Antibody Fv variants against an ImmA/IrrE family metallo-endopeptidase

The target is an ImmA/IrrE family metallo-endopeptidase from Prevotellaceae: MTEQEIYIDRYDWTVHVMYDVHAKDAMKIRRHLRDLGCSGIPLEDACNLVLEGEANKGITYSNVDVRKSVVVIGWTTSKAECMNSLSHEMLHVVQHISEQFLINMYGEEACYLLGGLVQACYRRKG

The starting Fv, with each chain numbered sequentially: VH: QVQLQESGPGLVKPSQTLSLTCSFSGFSLSTGSYFVGWIRQPSGKGLEWLAHIYVKDIIEYNPSLKSRLTISKDTSKNQVSLKITSVTAADTAVYFCARDSGFNYAFDSWGQGTLVTVSS VL: DIQMTQSTSSLSASVGDRVTITCRASQSISKDLNWYQQKPGKAVKLLIYWASTLASGVPSRFSGSGSGTDYTLTISSLQQEDFATYFCQQAYDYPWTFGQGTKLEIK

Structure prediction before any mutation:
């Protein structure tokens, strides 16, 4: 498992990304989610998804009060599958930020935010 | 009701292999997010975690003992087994099996323990 | 390995006393700290997990607190049945490790 933190200065928002997550990483994933305030059924579902080897479906959780997101990208067999999962999860991050800052999801600001996040992930992973 | 019961040989000679079985009821490895683990306690001493296993064959061993440990499961019988090879007097302890949830990481149900003595 | 230290190996108290047992980790464990009770002839019992969450069926006189490296178990009003040895255990990183235990004796 490799990890990255992305700071988005414009929104004072931190994204913690975990790549190549396997079932053995479940304890660390649980800790990150719990520490960000995830609890109850959502926490159980995320932990089970990782334990069952299904982390490639992705996880995104945000705590708007502290302006932080956790993103889980499971282990994949191809770069194309990884980019698909990564783009999917980063769109969820954009949606969470947009709810707080009233970003028009149909406008260019959302497009640039998504593109910037995916670019930062690709430079680390790529 | 969740119950776990250890069974073992009681007495083992040095250099032999110690085999332990945990039989449990009230939950299943095949349908839940549970680990079953092994913890030991030498007389008058603290607890030492040995290993745990999940239904998807996610296994972790205490690295200080890893070369001598083998944990396995039989999900149809609700059993988990532990083998310790090349035993010495230092392996004399009460051996516990215990259940852990994959999202709490705490041993929420324990067996009563079984004493294993390694003696010439 | 993360070492767990319980600085007090035994302590004596009277029924009704408030008792505090301490546990220190050799590094920060982010509240991944469990407390167990062991009585002679009985199965080990989980009291507290995640530093402060009370396990099912545990009396409310038990509580846990702490963060980083320093953790405590508190019994607010000691009862006769609380005579036991208490262990802390970290679940932050493998291998999971236990403190050496604190034996609580009733005066």
């Amino acid at each position: 498992m490799t990890e990255q933190e992305i700071y988005i200065d414009r929104y004072d928002w931190t994204v913690h990304v975990m790549y190549d997550v396997h079932a053995k990483d479940a304890m660390k994933i649980r800790r990150h989610l719990r520490d960000l305030g995830c609890s109850g059924i959502p926490l159980e579902d995320a932990c089970n998804l990782v334990l069952e080897g299904e982390a490639n479906k992705g996880i995104t959780y945000s705590n708007v009060d502290v302006r932080k997101s956790v993103v889980v990208i499971g282990w994949t067999t191809s770069k194309a599958e990884c980019m698909n999962s990564l783009s999917h999860e980063m769109l969820h991050v954009v949606q969470h930020i947009s709810e707080q800052f009233l970003i028009n999801m149909y406008g260019e600001e959302a497009c640039y935010l998504l593109g910037g996040l995916v670019q930062a992930c690709y430079r680390r992973k790529g | 009701q969740v119950q776990l019961q250890e069974s073992g040989p009681g007495l083992v000679k040095p250099s032999q292999t110690l085999s332990l079985t945990c039989s449990f009821s009230g939950f299943s490895l095949s349908t839940g997010s549970y680990f079953v683990g092994w913890i030991r306690q030498p007389s008058g001493k603290g607890l030492e975690w040995l290993a745990h296993i999940y239904v998807k064959d996610i296994i972790e061993y205490n690295p200080s003992l890893k070369s001598r440990l083998t944990i396995s499961k039989d999900t149809s019988k609700n059993q988990v087994s532990l083998k310790i090879t090349s035993v010495t007097a230092a392996d004399t302890a009460v051996y516990f099996c215990a259940r852990d949830s994959g999202f709490n990481y705490a041993f929420d149900s324990w067996g009563q323990g079984t004493l294993v003595t390694v003696s010439s | 390995d993360i070492q767990m230290t319980q600085s007090t190996s035994s302590l004596s108290a009277s029924v009704g006393d408030r008792v505090t047992i301490t546990c220190r980790a050799s590094q920060s464990i982010s509240k991944d700290l469990n407390w167990y009770q062991q009585k002679p002839g009985k199965a080990v019992k989980l009291l507290i997990y995640w530093a402060s969450t009370l396990a099912s069926g545990v009396p409310s006189r038990f509580s846990g607190s702490g963060s980083g490296t320093d953790y405590t178990l508190t019994i607010s009003s000691l009862q006769q049945e609380d005579f036991a040895t208490y262990f802390c255990q970290q679940a932050y990183d493998y291998p999971w490790t236990f403190g050496q235990g604190t034996k609580l004796e009733i005066k």

All structures and binding outcomes described here come from computation, not measurement.

Step 1. What does light-chain Asp32→Pro + Tyr94→Val do to the starting design, the first template?

Prediction: The variant is expected to be a much weaker binder. In the template, Asp32 forms salt bridges with target Arg30, Arg31 and Arg34, and Tyr94 rests on target Met27. The variant cannot be placed reliably on the target. Losing the charge that faces three arginines is a plausible cause, but the two changes cannot be separated.

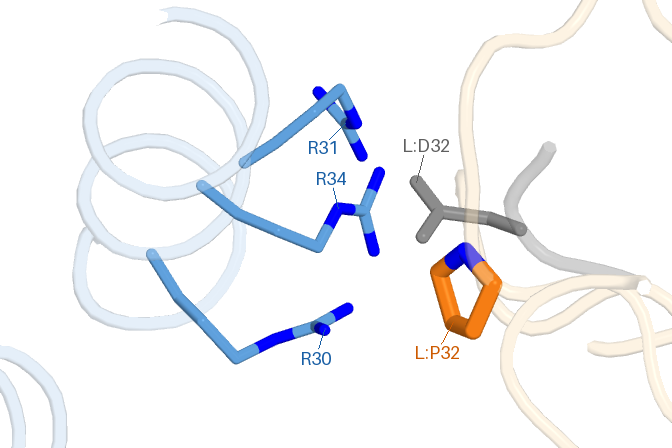
Light-chain Asp32→Pro, overlaid on the template's pose, with the old side chain gray, the new one orange and target Arg30, Arg31 and Arg34 blue. In every panel, a dashed line is a polar contact in that particular model; the discussion ignores those that don't recur across predictions.

Step 2. How does heavy-chain Tyr54→Met compare with the template?

Prediction: It is expected to bind about equally well, and is not kept. Methionine preserves the packing on target Leu51 but drops the hydrogen bond to target Glu52. Heavy-chain Ser33 and Phe35 also lose contact with target Asn48 and Leu51, respectively, apparently at little cost here.

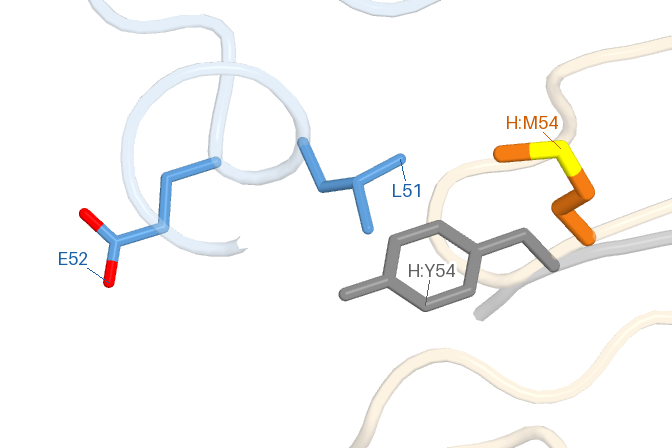
Heavy-chain Tyr54→Met beside target Leu51 and Glu52.

Step 3. What follows from heavy-chain Ile58→Val?

Prediction: A stronger binder is expected, and it becomes the template. Isoleucine lies against target Ala23, while valine meets both Ala23 and Lys24. The shorter branched side chain may sit more easily against this helix.

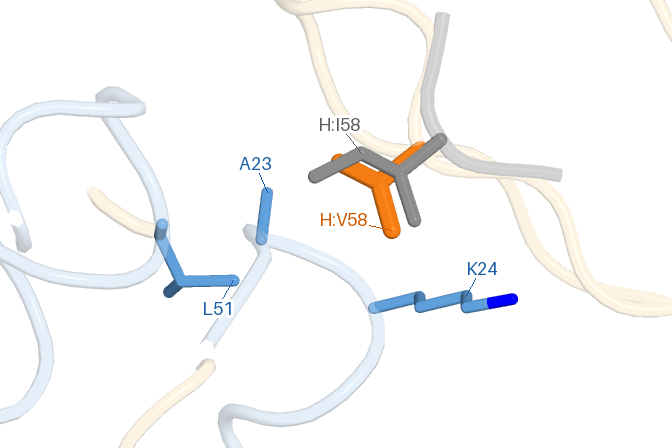
Heavy-chain Ile58→Val with target Ala23, Lys24 and Leu51.

Step 4. What about heavy-chain Tyr54→Met + Lys56→Met?

Prediction: This variant is expected to be a weaker binder. Tyr54 packs on target Leu51 and hydrogen-bonds to target Glu52, with which Lys56 forms a salt bridge. The new pose is uncertain, but two methionines would presumably deprive that glutamate of both polar partners.

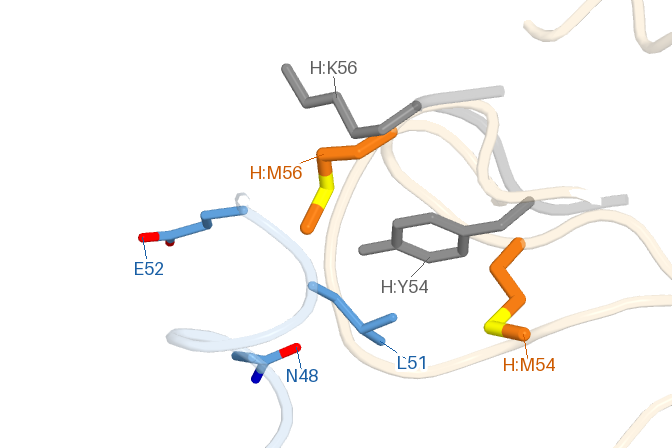
Heavy-chain Tyr54→Met + Lys56→Met near target Asn48, Leu51 and Glu52.

Step 5. How does heavy-chain Phe103→Arg fare?

Prediction: It is expected to be a stronger binder and takes over as the template. Arginine keeps phenylalanine's packing on target Glu44 and Asn48, though not Cys47, and the backbone hydrogen bond to target Arg30 passes to heavy-chain Asn104. A positive charge near the glutamate may help in this template, although no salt bridge is modelled.

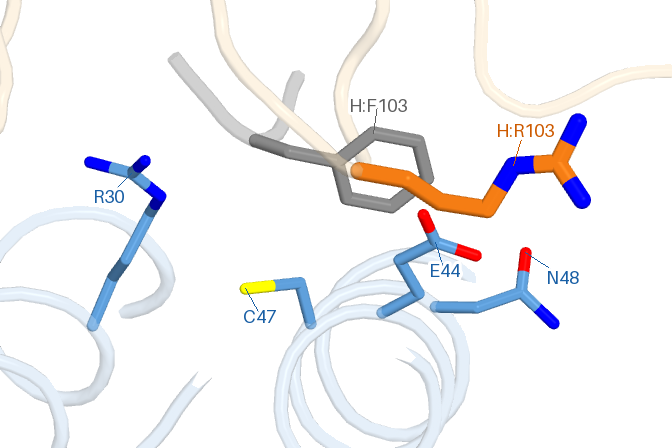
Heavy-chain Phe103→Arg among target Arg30, Glu44, Cys47 and Asn48.

Step 6. What is the effect of heavy-chain Gly102→Gln?

Prediction: The result is expected to be a weaker binder. Glycine only grazes target Cys47 and Leu51, whereas glutamine packs on target Asn48 and Leu51 and hydrogen-bonds to the former. However, heavy-chain Asn104 loses its backbone bond to target Arg30, so accommodating the long polar side chain may shift the loop.

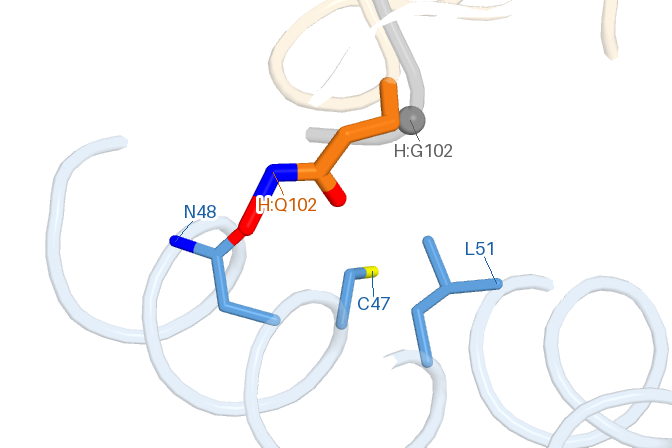
Heavy-chain Gly102→Gln beside target Cys47, Asn48 and Leu51.

Step 7. What happens with heavy-chain Val58→Gln?

Prediction: A much weaker binder is expected. Valine's packing on target Ala23 and Lys24 gives way to glancing contact. Other contacts rearrange, and heavy-chain Tyr54 loses its hydrogen bond to target Glu52. This spot seems to prefer a compact nonpolar side chain.

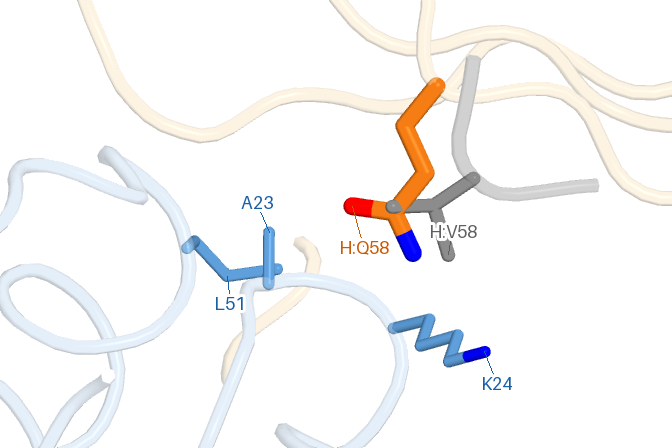
Heavy-chain Val58→Gln with target Ala23, Lys24 and Leu51.

Step 8. Where does heavy-chain Lys56→Tyr leave the design?

Prediction: It is expected to be a much weaker binder. In the template, lysine lies along target Glu52 and hydrogen-bonds to its backbone. No dependable pose emerges with tyrosine, but a rigid, neutral ring may be a poor substitute for a flexible positive side chain beside this acid.

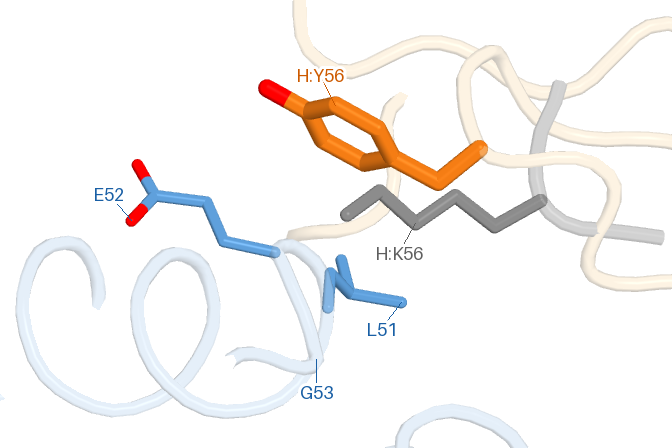
Heavy-chain Lys56→Tyr near target Leu51, Glu52 and Gly53.

Step 9. What comes of heavy-chain Arg103→Asn + Tyr105→Asp?

Prediction: Together they are expected to give a much weaker binder. Asn103 still touches target Glu44 but no longer Asn48. Asp105 trades tyrosine's packing on target Met27 and Arg30 for a salt bridge to that arginine, and the light chain loses some packing on target Arg34. The new charge pair probably cannot repay the lost contacts, though neither change is tested alone.

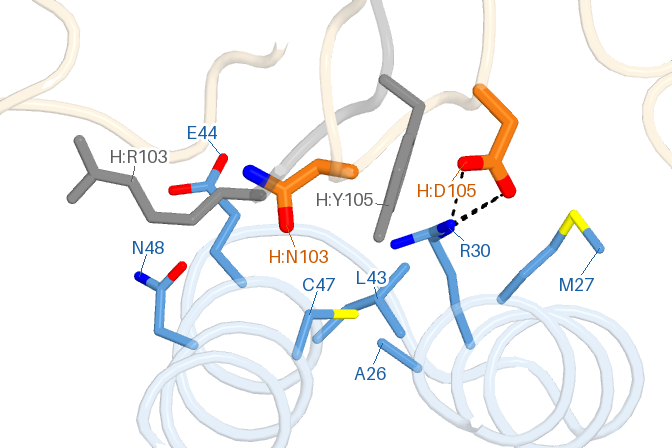
Heavy-chain Arg103→Asn + Tyr105→Asp with target residues including Met27, Arg30, Glu44 and Asn48.

Step 10. How does heavy-chain Arg103→His + light-chain Asp32→Trp compare?

Prediction: This variant is expected to be a much weaker binder. In the template, Arg103 contacts target Glu44 and Asn48, and Asp32 forms salt bridges with target Arg30 and Arg34. The variant's placement is too uncertain to read contacts from. Bulky, neutral tryptophan cannot supply those bridges, but the histidine may also contribute.

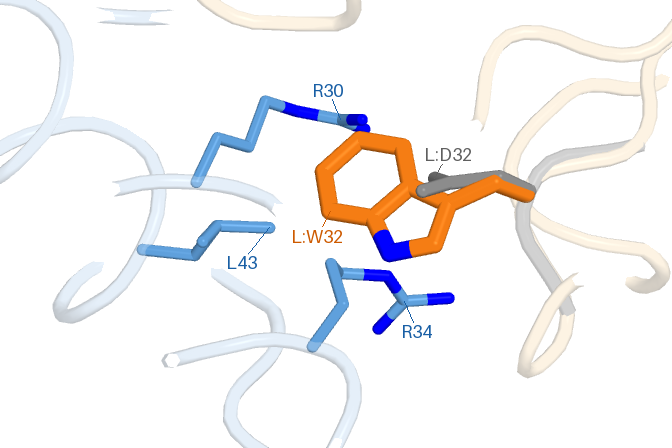
Light-chain Asp32→Trp, overlaid on the template's pose, near target Arg30, Arg34 and Leu43.

Step 11. What does light-chain Ser30→Gly do?

Prediction: The change is expected to produce a much weaker binder. Glycine retains the backbone hydrogen bond to target Arg34 but lacks serine's packing on it and its hydrogen bond to target Asp35. These losses, perhaps with added loop flexibility, could account for the drop.

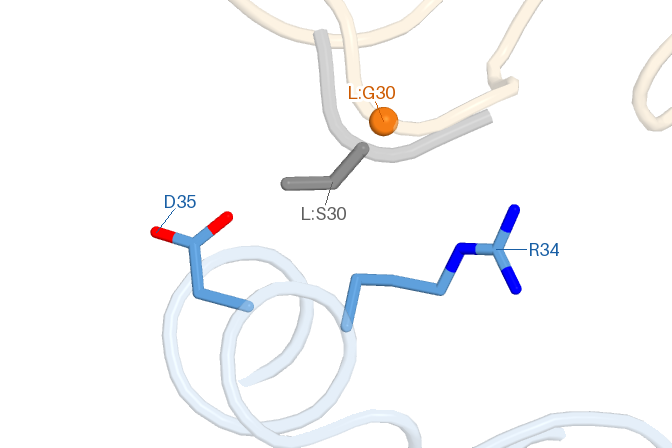
Light-chain Ser30→Gly beside target Arg34 and Asp35.

Step 12. What about heavy-chain Gly102→Val + light-chain Trp96→Leu?

Prediction: A much stronger binder is expected, and both changes enter the template. Val102 packs on target Cys47 and Leu51, which glycine hardly reaches, while Leu96 gives up most of tryptophan's contact with target Met27. Heavy-chain Ser33 gains hydrogen bonds to target Glu44 and Asn48, though a few contacts disappear, including the bond from heavy-chain Tyr54 to target Glu52. Valine may fill a small nonpolar gap better than the longer glutamine of step 6, but the gain can be assigned only to the pair.

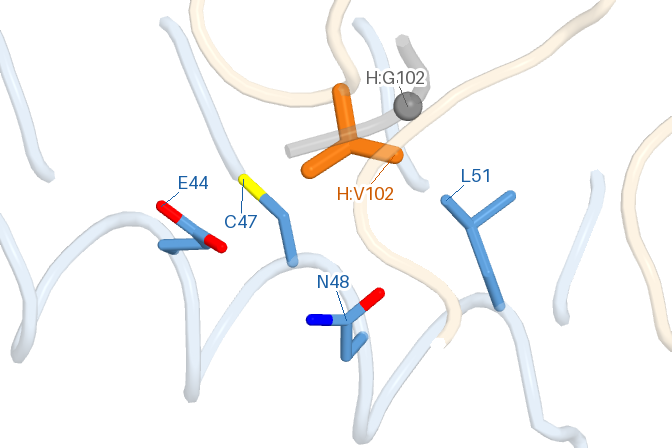
Heavy-chain Gly102→Val with target Glu44, Cys47, Asn48 and Leu51.

Step 13. What follows from heavy-chain Arg103→Phe in this template?

Prediction: Binding is expected to be about the same, and arginine stays. Both residues pack on target Leu43 and make a backbone hydrogen bond to target Arg30. Only arginine packs on target Glu44 and forms a salt bridge with it, so that bridge seems dispensable here, and the advantage in step 5 appears to depend on the surroundings.

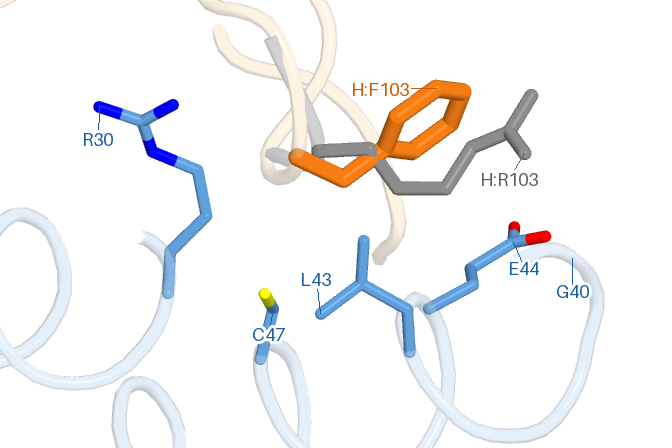
Heavy-chain Arg103→Phe near target Arg30, Leu43 and Glu44.

Step 14. How does heavy-chain Tyr54→Met fare in this template?

Prediction: It is expected to be a much weaker binder. Methionine keeps the contact with target Leu51 but loses tyrosine's hydrogen bond, now to target Asn48. Heavy-chain Ser33 also loses its newly gained contacts with target Glu44 and Asn48. Tyrosine may support a polar network that is less developed in step 2, where the same change is neutral.

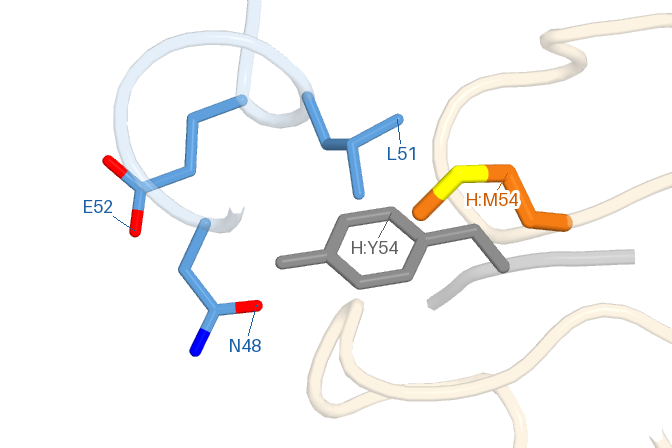
Heavy-chain Tyr54→Met beside target Asn48, Leu51 and Glu52.

Step 15. What is the effect of heavy-chain Val102→Tyr + light-chain Tyr92→Lys?

Prediction: The pair is expected to yield a much weaker binder. Tyr102 keeps the packing on target Cys47 and Leu51 and adds a hydrogen bond to target Asn48. Lys92 still touches target Arg31 but loses the backbone bond to it. Salt bridges form from Lys92 to target Asp35 and from light-chain Asp93 to target Arg31, yet heavy-chain Ser33 loses contacts with target Glu44 and Asn48. The large ring may crowd that serine out, although either change could be responsible.

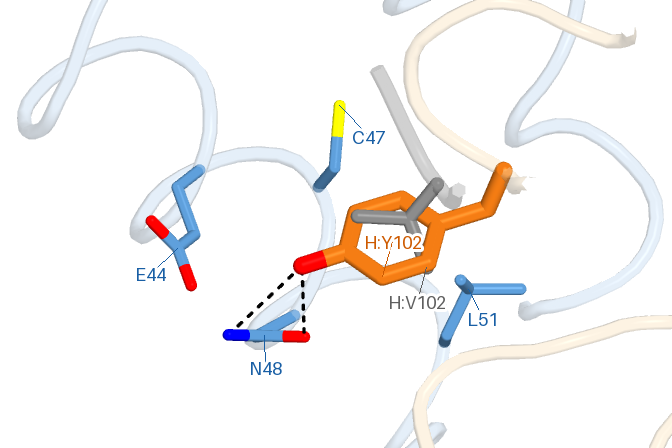
Heavy-chain Val102→Tyr with target Glu44, Cys47, Asn48 and Leu51.

Step 16. What happens with heavy-chain Tyr54→Arg?

Prediction: A weaker binder is expected. Like tyrosine, arginine hydrogen-bonds to target Asn48 and packs on target Leu51. Heavy-chain Ser33, however, loses its bonds to target Asn48 and its packing on target Glu44, which may outweigh salt bridges gained elsewhere to target Glu52 and Arg31.

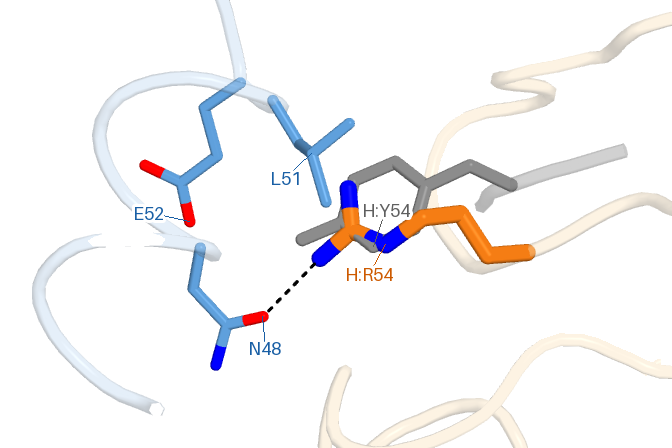
Heavy-chain Tyr54→Arg beside target Asn48, Leu51 and Glu52.

The best design overall comes from step 12 and carries heavy-chain Ile58→Val + Gly102→Val + Phe103→Arg and light-chain Trp96→Leu. Its interface is modelled with confidence, and it is expected to be a much stronger binder than the starting Fv.

Its sequence: VH: QVQLQESGPGLVKPSQTLSLTCSFSGFSLSTGSYFVGWIRQPSGKGLEWLAHIYVKDVIEYNPSLKSRLTISKDTSKNQVSLKITSVTAADTAVYFCARDSVRNYAFDSWGQGTLVTVSS VL: DIQMTQSTSSLSASVGDRVTITCRASQSISKDLNWYQQKPGKAVKLLIYWASTLASGVPSRFSGSGSGTDYTLTISSLQQEDFATYFCQQAYDYPLTFGQGTKLEIK

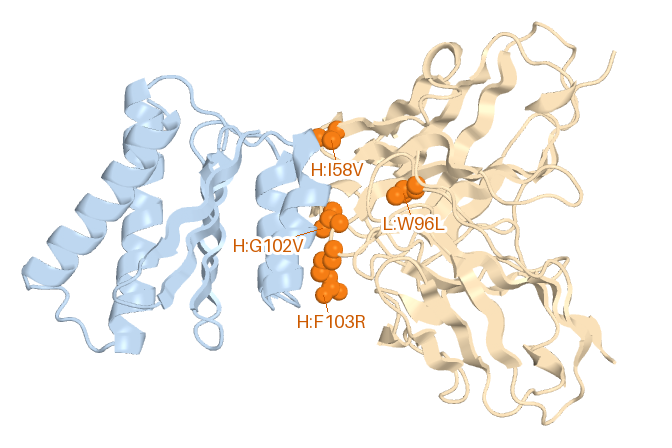
The whole final complex, with the target pale blue, the binder pale orange and side chains that differ from the start as orange spheres.

What does this target want from a binder? Along the target helix from Leu43 to Glu52, the predictions favor heavy-chain residues that combine packing with hydrogen bonding: tyrosine at 54, an undisturbed Ser33 and a flexible, positive lysine at 56. They favor compact, nonpolar valine at heavy-chain 58, against target Ala23, and at heavy-chain 102, against target Cys47 and Leu51, though the latter is introduced only alongside light-chain Leu96. Heavy-chain 103 accepts arginine or phenylalanine in the best design.

Along the target helix bearing Met27, Arg30, Arg31 and Arg34, the predictions favor acidic light-chain Asp32 and small, polar Ser30, surrounded by aromatic packing from heavy-chain Tyr105 and light-chain Trp50, Tyr92 and Tyr94. Of these, only Ser30 is tested alone. The predictions argue against removing the charge facing the arginines, glycine at light-chain 30, long polar side chains at heavy-chain 58 or 102, and adding salt bridges at the expense of existing packing and hydrogen bonds.